# A minibinder on the helices and strands of a Capnocytophaga methyltransferase

The binder covers a surface of methyltransferase type 11 from Capnocytophaga that joins a face of helices to neighbouring strands and loops. All structures and binding effects here come from computation, not experiment.

Target sequence: MNQEEKFEELAKQLKNPFGEKGLQVAEMMSDTNTAMTLNTVDLLNLRPDDLLLELGHGNCQHLKNIFERETDIKYHGLEVSDLMHIEAKRINQEYIKLGKAFFHKYGGGVLPFAKESFEKIFSVNTIYFWNDTPGMFDELFRVLRRFGILNVTFAEKIFMTTLPFSRFGFTLYDQEEVIEFALKSGFKHLKTQIHTESIQSKSGDIVNRKYLITSFLKPE

Starting binder, 67 residues: MLSEEVFEFLRDEGFVEDEEQAEKLFLYLAAFFGKEAAERLLEKYAKDPGANEVFEEFLEMFRDQFR

Modelled complex:
């Protein structure tokens, strides 16, 4: 398999993890995404009795850290991957038994929830794989309660194009495009929190890794 | 940053030839995973190289860029 084919296969695993390699990708992405996920959750300002929805949770190894922030919530996880659904349930059996966590599969389009079901919704690094992004924002608006908060976390197009696998099956956005989609669905933009990490070698080479947490309100 | 132990392991395994190349490998991984996750993944790999075939493929892809 040449290098181009390896990047394409990796991109497929990032979109929809499957098989033995899917478990390995999920573990690596859990390591990568934990800080992003917890920063995204912190910006939701979870309150007791909140119903929380996460789209694209991977193996959901981070759920214990969410409950550490607020123990009196109920968590709903939604995933397209059969493998991730199974792994998330295995890892989080304790919370399922306590009636605090619920996991769902879906096809990637219509959300399997009634209108106004959740106080808080978030997603980390999944927007690249939404087949109908305007439609997904409409669905997120529908299932979010009035005055609820939606956080969408992603890396912008300018950074993502430096990653070789982003050519395969990713749709890339800048901040303004994401905000415009949310506004068209009826959301109000509250803020964007910018996270930048600069990594410098001893020789002076620099990598700037940036991601955005875009935060939206469903108004009255 | 790479620890001396992880650097020596990567050199002995043939992924990098010297510290300069090891620094480039680290920046490559950090762009992908972030600094802290890249450090954790490298430490895990050095302790148990056979456990994650996908991560090894990342290291191989880097090495092949410098041939």

At the start, binder helix 2 lies against target Ile199, Ser201 and Val207 in the strands and reaches target Phe165. Helix 3 meets target Met28 and Asp31, and helix 4 runs past target Phe7, Leu10, Lys21 and Gln24. Each variant is built on the running best, and every substitution is in the binder.

## The helical face and the Lys202 loop

For Ala37→Val, predicted binding improves on the starting design. Both side chains rest against target Asp31 from helix 3, and the larger valine may fill that space more closely. Binder Phe32 also reaches target Leu14, while binder Arg40 loses its hydrogen bond to the backbone of target Asp31. Val37 is carried forward.

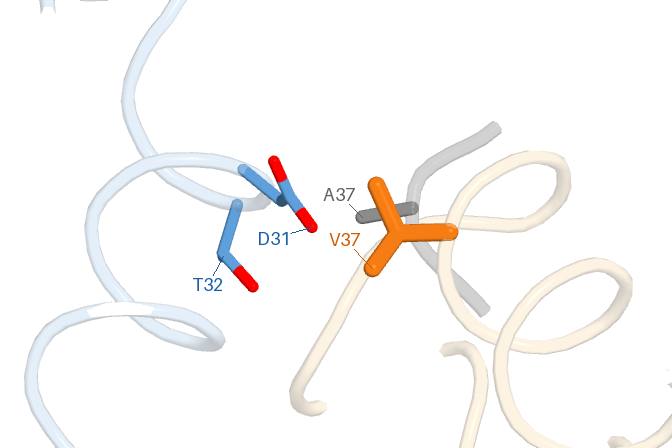
Ala37→Val beside target Asp31 and Thr32, with the old side chain gray, the new one orange and target residues blue. The close-ups each come from a single predicted structure, whose polar contacts are dashed; the description keeps to bonds found in a majority of the models.

For the Glu23→Phe variant, computed affinity falls sharply relative to the running best. The glutamate lies against target Ser201 and Lys202 and hydrogen-bonds to the Lys202 backbone. Phenylalanine retains only the contact with Ser201. A ring that cannot make this bond probably suits the polar loop poorly, and Glu23 stays.

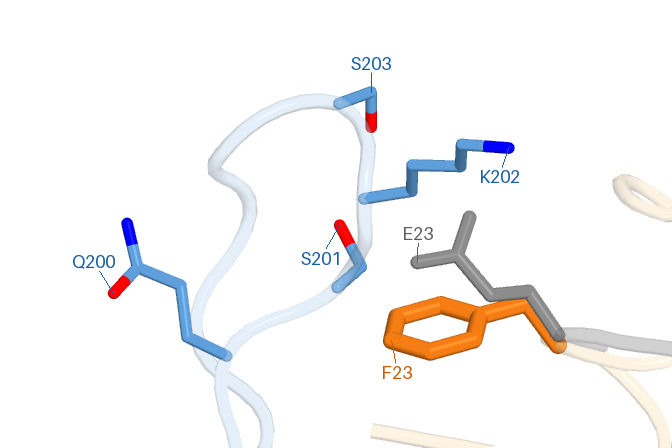
Glu23→Phe near target Ser201, Lys202 and Ser203.

If Glu23→Asp, Val54→Gln, Glu57→Tyr and Phe58→Tyr are introduced, the predicted verdict is severe impairment. Asp23 adds hydrogen bonds to target Ser201 and Ser203, but Gln54 loses valine's contact with target Met28, and Tyr57 trades a salt bridge with target Lys21 for packing against Leu10. Tyr58 brings a hydroxyl toward target Leu10 and Met28. Polar groups on this greasy patch may be the cost, though the substitutions cannot be separated. None is kept.

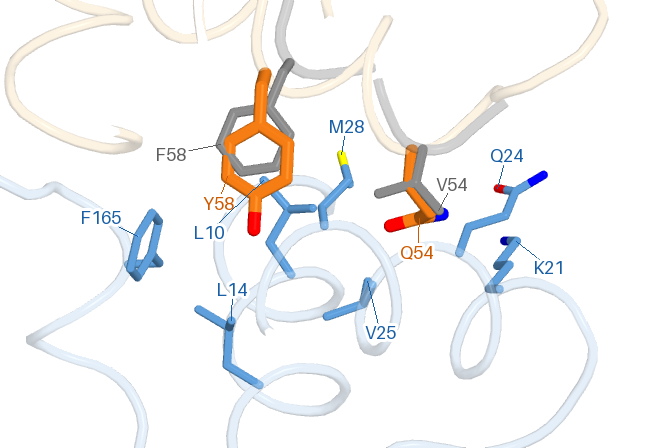
Val54→Gln and Phe58→Tyr among target Leu10, Lys21, Gln24, Val25 and Met28.

## Around Phe165, Asp31 and the strand edge

Glu23→Ser, Ala30→Ile, Phe32→Tyr and Glu57→Val together are a large predicted loss for binding. Ser23 has no lasting hold on the target. Tyr32 keeps target Leu163 and Phe165 but gives up Leu14, Met29 and a backbone hydrogen bond to Arg209. Ile30 still meets target Ile199, and Val57 swaps the salt bridge for contacts with target Lys6, Phe7 and Leu10. The loosening of helix 2 is a plausible cause, and the set is discarded.

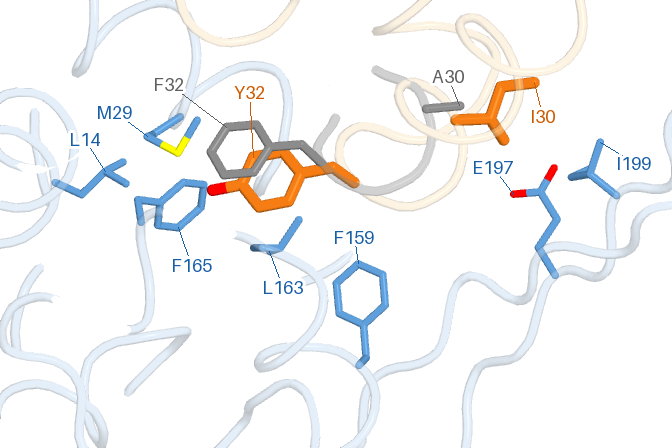
Phe32→Tyr and Ala30→Ile with target Met29, Leu163, Phe165 and Ile199.

The interface of the Ala31→Tyr, Phe32→Asp, Ala51→Val and Glu57→Lys variant is likely far worse than that of the running best. The complex cannot be modelled with confidence, so only the old contacts offer clues. Asp32 would put a charge among the hydrophobic target residues that surround Phe32, and Lys57 would face target Lys21 with the same charge. Either could do harm, and nothing is retained.

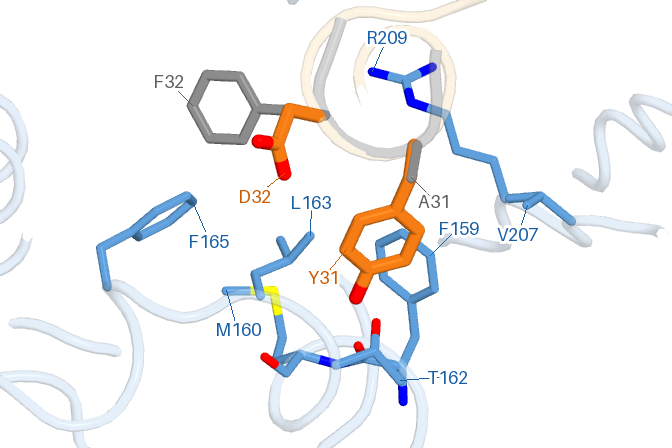
Phe32→Asp and Ala31→Tyr, laid onto the earlier design's pose, near target Phe159, Leu163, Phe165 and Arg209.

With Lys44→Arg in place, the binder appears to match the running best in predicted binding. Lys44 has no persistent partner in this design, whereas arginine forms a salt bridge with target Asp31. The bridge may only repay the cost of taking both charges out of water. Lys44 remains.

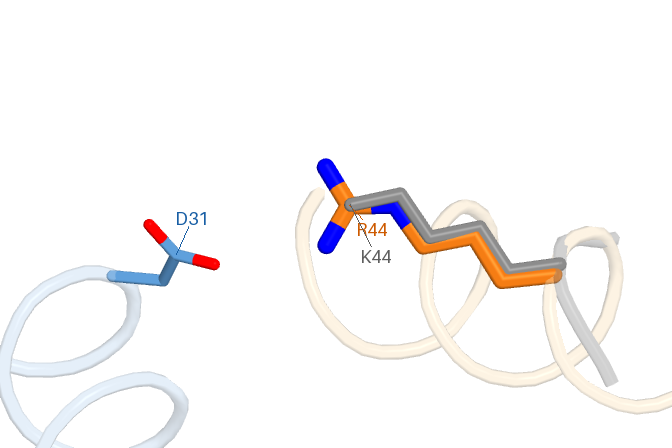
Lys44→Arg beside target Asp31.

For Glu23→Asp, Phe26→Tyr and Ala31→Gln, modelled binding improves. The shorter Asp23 hydrogen-bonds to the side chain and backbone of target Ser203. Tyr26 settles against target Ile199 and Ser201, where phenylalanine only grazed Ile199. Gln31 preserves alanine's contacts with target Phe159 and Arg209, adds Val207, and bonds to the backbone of Asn208. All three are carried forward, with the credit undivided. Asp23's presence here suggests that the helix 4 substitutions caused the earlier setback involving it.

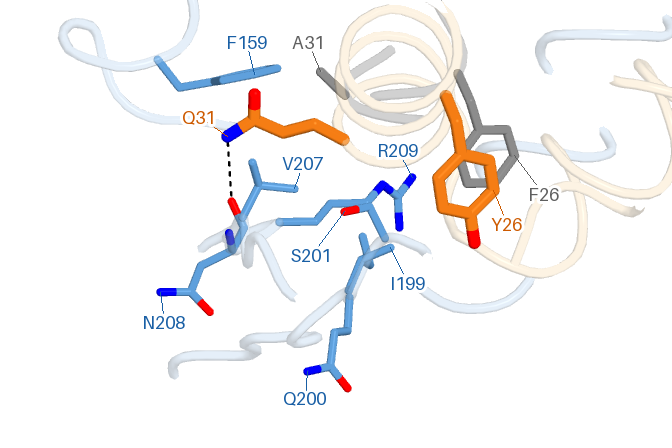
Ala31→Gln and Phe26→Tyr against target Phe159, Ile199, Ser201, Val207 and Asn208.

## The strands and the flanking helices

For the Arg11→Lys, Lys35→Glu, Glu57→Met and Glu60→Ile variant, predicted affinity rises. Met57 leaves the salt bridge with target Lys21 and lies against Glu9 and Leu10, a reasonable setting for a flexible nonpolar chain. The other contacts do not explain the gain. Ile60 forfeits a salt bridge with target Lys6, Glu35 brings a like charge near target Glu197, and position 11 stays off the interface. All four enter the running best.

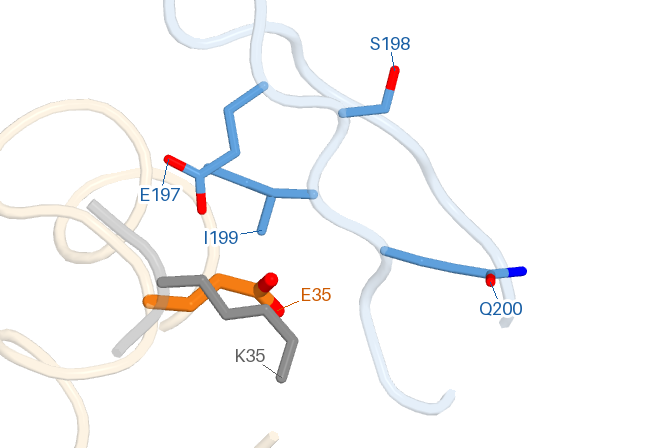
Lys35→Glu near target Glu197 and Ile199.

If Met1→Asp, Asp23→Gln, Glu35→Ile and Gln65→Trp are introduced, binding is expected to be impaired. Gln23 exchanges the bonds to target Ser203 for one to the Lys202 backbone, and Asp1 touches Lys202 as methionine did. Ile35 removes the like charge near target Glu197, and Trp65 reaches target Phe7 and Pro164. These apparent benefits may be outweighed by the change at Ser203 or by binder Glu53 losing its salt bridge with target Lys21. The set is dropped.

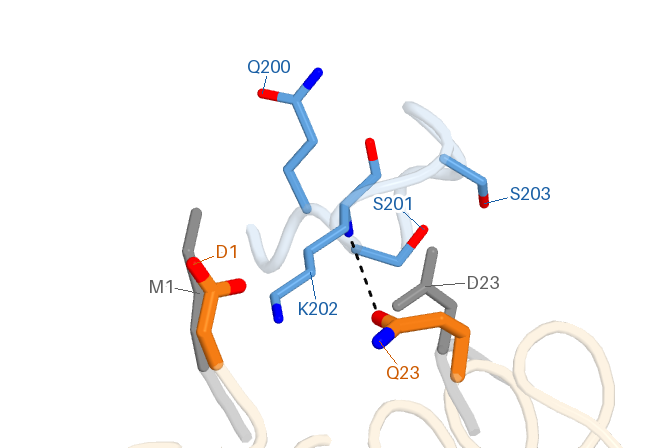
Asp23→Gln and Met1→Asp beside target Ser201, Lys202 and Ser203.

Asp23→Ile, Phe32→Pro, Arg40→Ala and Phe58→Tyr amount to a heavy predicted loss for binding. No reliable placement on the target emerges. Isoleucine cannot reproduce aspartate's bonds to target Ser203, and alanine cannot pair with target Asp31. Proline removes the ring lying against target Met29, Leu163 and Phe165, and may distort helix 2. Blame cannot be assigned, and the running best stands.

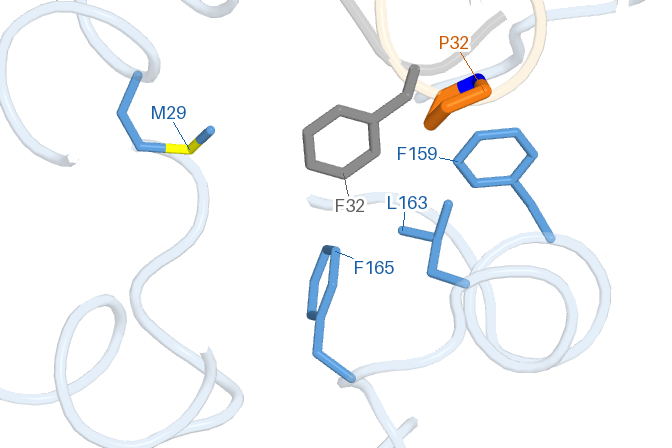
Phe32→Pro with target Met29, Leu163 and Phe165.

The interface with Leu27→Ile, Leu41→Met, Glu53→Asn and Phe62→Tyr is likely much worse than that of the running best. Ile27 holds target Ser201 and Val207 but loses Ile199 and Asp205, perhaps because it branches closer to the backbone. Asn53 gives up the salt bridge with target Lys21, and Tyr62 only brushes target Leu163. Met41 still meets target Met28. These mild-looking substitutions seem to add up, and none is kept.

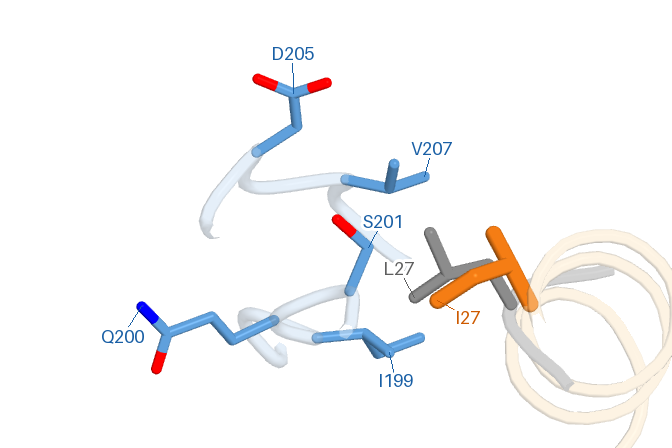
Leu27→Ile over target Ile199, Ser201, Asp205 and Val207.

## Target Asn208 and Asp31

With Glu4→Asp, Glu19→Arg, Gln31→Tyr and Arg40→Gln in place, the binder is predicted to underperform the running best. Tyr31 adds contact with target Thr162 but loses the hydrogen bond to the Asn208 backbone. Gln40 abandons the salt bridge with target Asp31. At target Lys202, Asp4 gains a salt bridge while Arg19 brings a like charge. The lost polar pairings may dominate, and the variant is set aside.

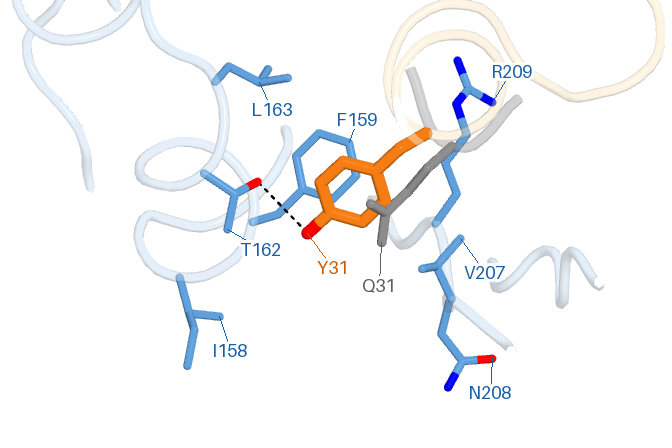
Gln31→Tyr among target Phe159, Thr162, Val207 and Asn208.

For Arg40→Lys, computed binding persists essentially unchanged. Both residues form a salt bridge with target Asp31, so either positive side chain seems to serve. Arg40 is retained.

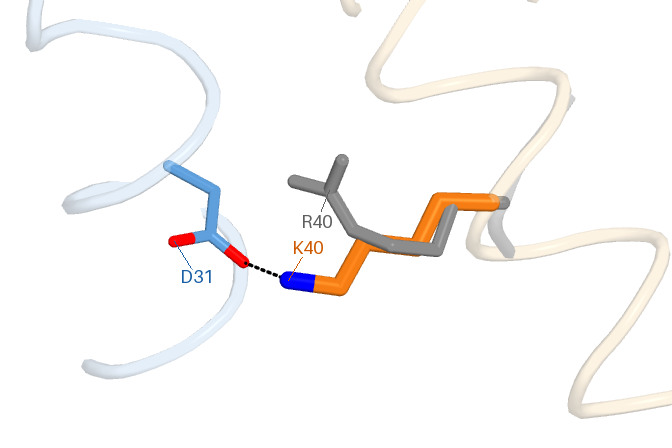
Arg40→Lys beside target Asp31.

For the Gln31→Ala variant, predicted affinity falls. Alanine keeps the contact with target Phe159 and the backbone bond to Arg209, but reaches neither Val207 nor the Asn208 backbone. This lone reversal shows that glutamine contributes in the model, probably by combining packing with an amide that bonds to the strand. Gln31 stays.

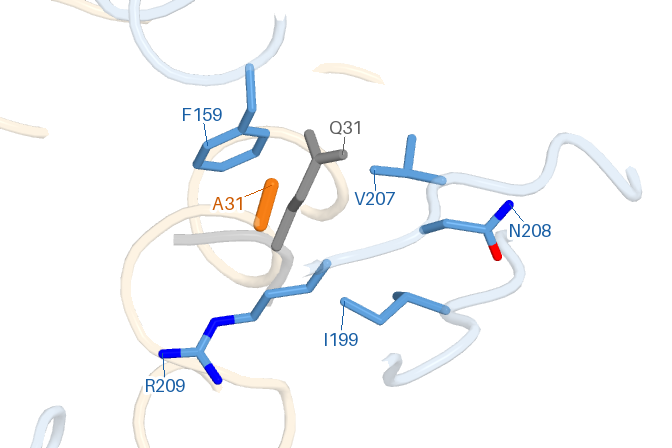
Gln31→Ala near target Phe159, Val207, Asn208 and Arg209.

## The Leu10 patch and the interface margins

If Glu4→Met, Asn52→Ala and Met57→Lys are introduced, the modelled verdict is marked impairment. Lys57 forms a salt bridge with target Glu9, but loses Leu10 and sits near the like charge of Lys21. Ala52 mostly withdraws from target Gln24, and Met4 finds no partner. The poorer setting of position 57 is a likely contributor, though it is not tested alone. None is adopted.

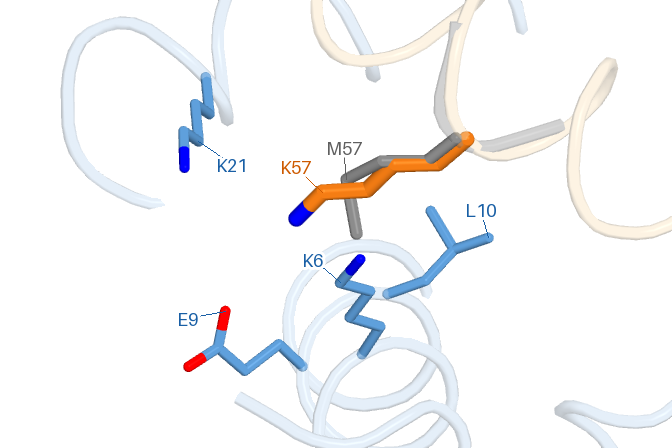
Met57→Lys among target Glu9, Leu10 and Lys21.

Phe58→Ala is a large predicted loss for binding. The ring spans target Leu10, Met28 and Phe165, and alanine maintains contact with none of them. Binder Phe62 also slips from target Leu163. The substitution probably leaves a cavity in the hydrophobic centre of the interface, so Phe58 is kept.

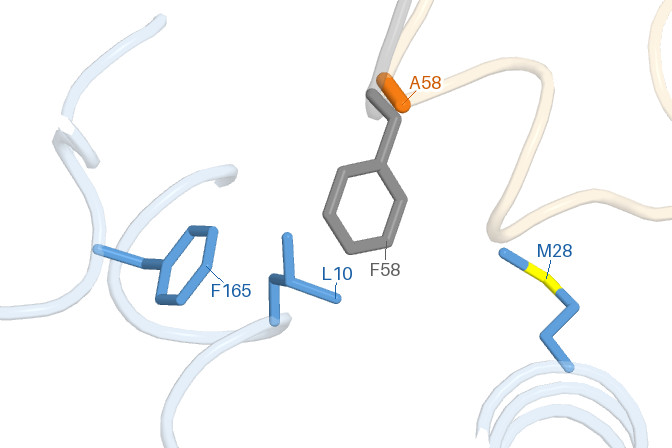
Phe58→Ala between target Leu10, Met28 and Phe165.

The interface of the Met1→Leu, Glu53→Lys and Met57→Asn variant is likely worse than that of the running best. Leu1 adds target Ser201 to the existing Lys202 contact. However, Lys53 loses the salt bridge with target Lys21 and the backbone bond to Gln24, while Asn57 leaves target Glu9 and Leu10. Helix 4 seems less well seated, and the set is not taken up.

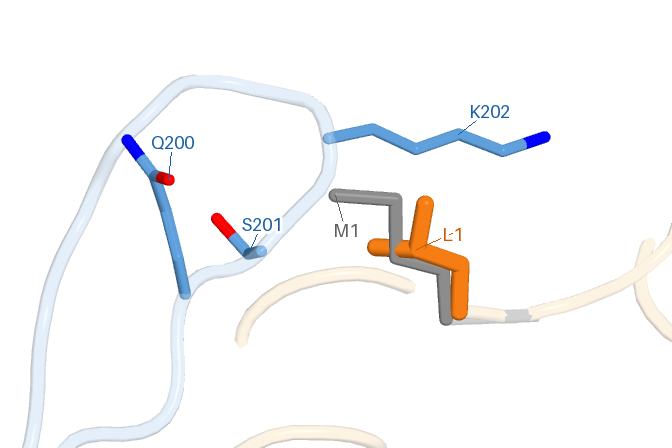
Met1→Leu next to target Ser201 and Lys202.

With Tyr26→Phe, Gln31→Ala, Glu35→Pro and Asn52→Ser in place, the binder is expected to underperform the running best. Ala31 again loses target Val207 and Asn208, which may suffice to explain the result. Pro35 lies against target Glu197 and Ile199 without the like charge, Ser52 loosens from target Gln24, and either ring at position 26 only skims the target. The running best is unchanged.

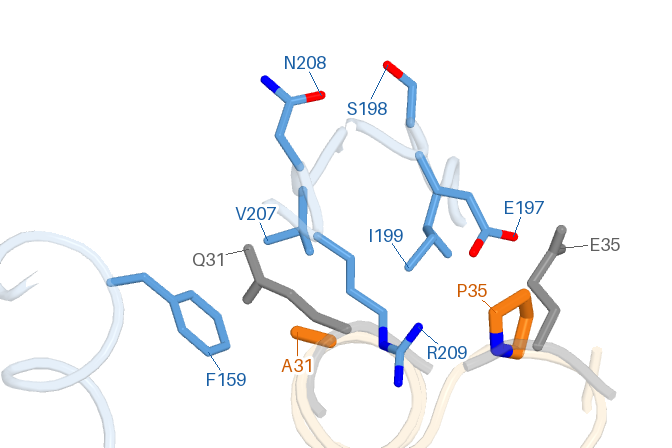
Gln31→Ala and Glu35→Pro near target Glu197, Ile199, Val207 and Asn208.

## What the target wants

The best design overall carries Arg11→Lys, Glu23→Asp, Phe26→Tyr, Ala31→Gln, Lys35→Glu, Ala37→Val, Glu57→Met and Glu60→Ile. It is predicted to bind far better than the start, with a confidently modelled interface.

Final binder: MLSEEVFEFLKDEGFVEDEEQADKLYLYLAQFFGEEVAERLLEKYAKDPGANEVFEMFLIMFRDQFR

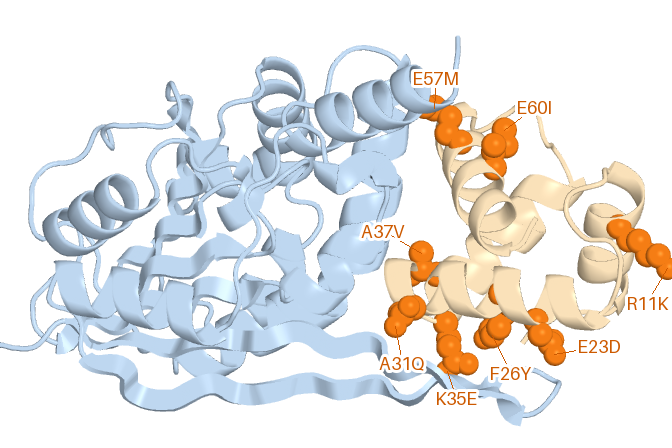
The final complex, with the target pale blue, the binder pale orange and side chains that differ from the start as orange spheres.

The predictions favor a hydrophobic centre with well-placed polar groups around it. On the helices, they favor binder Phe58 across target Leu10, Met28 and Phe165, and Val37 against target Asp31, both supported by single substitutions. Binder Phe32, Val54 and Met57 extend the nonpolar cover, and Glu53 pairs with target Lys21, though their evidence comes from combined changes.

Along the strands and loop, the models favor binder Gln31 reaching the target Asn208 backbone, Leu27 over target Ile199 and Val207, and an acidic residue at position 23. Arginine and lysine serve about equally at position 40, and arginine at 44 brings no evident benefit.

The predictions argue against phenylalanine at 23 and alanine at 31 or 58. More tentatively, they disfavor tyrosine, aspartate or proline at 32, tyrosine at 58, and lysine at 53 or 57 near target Lys21.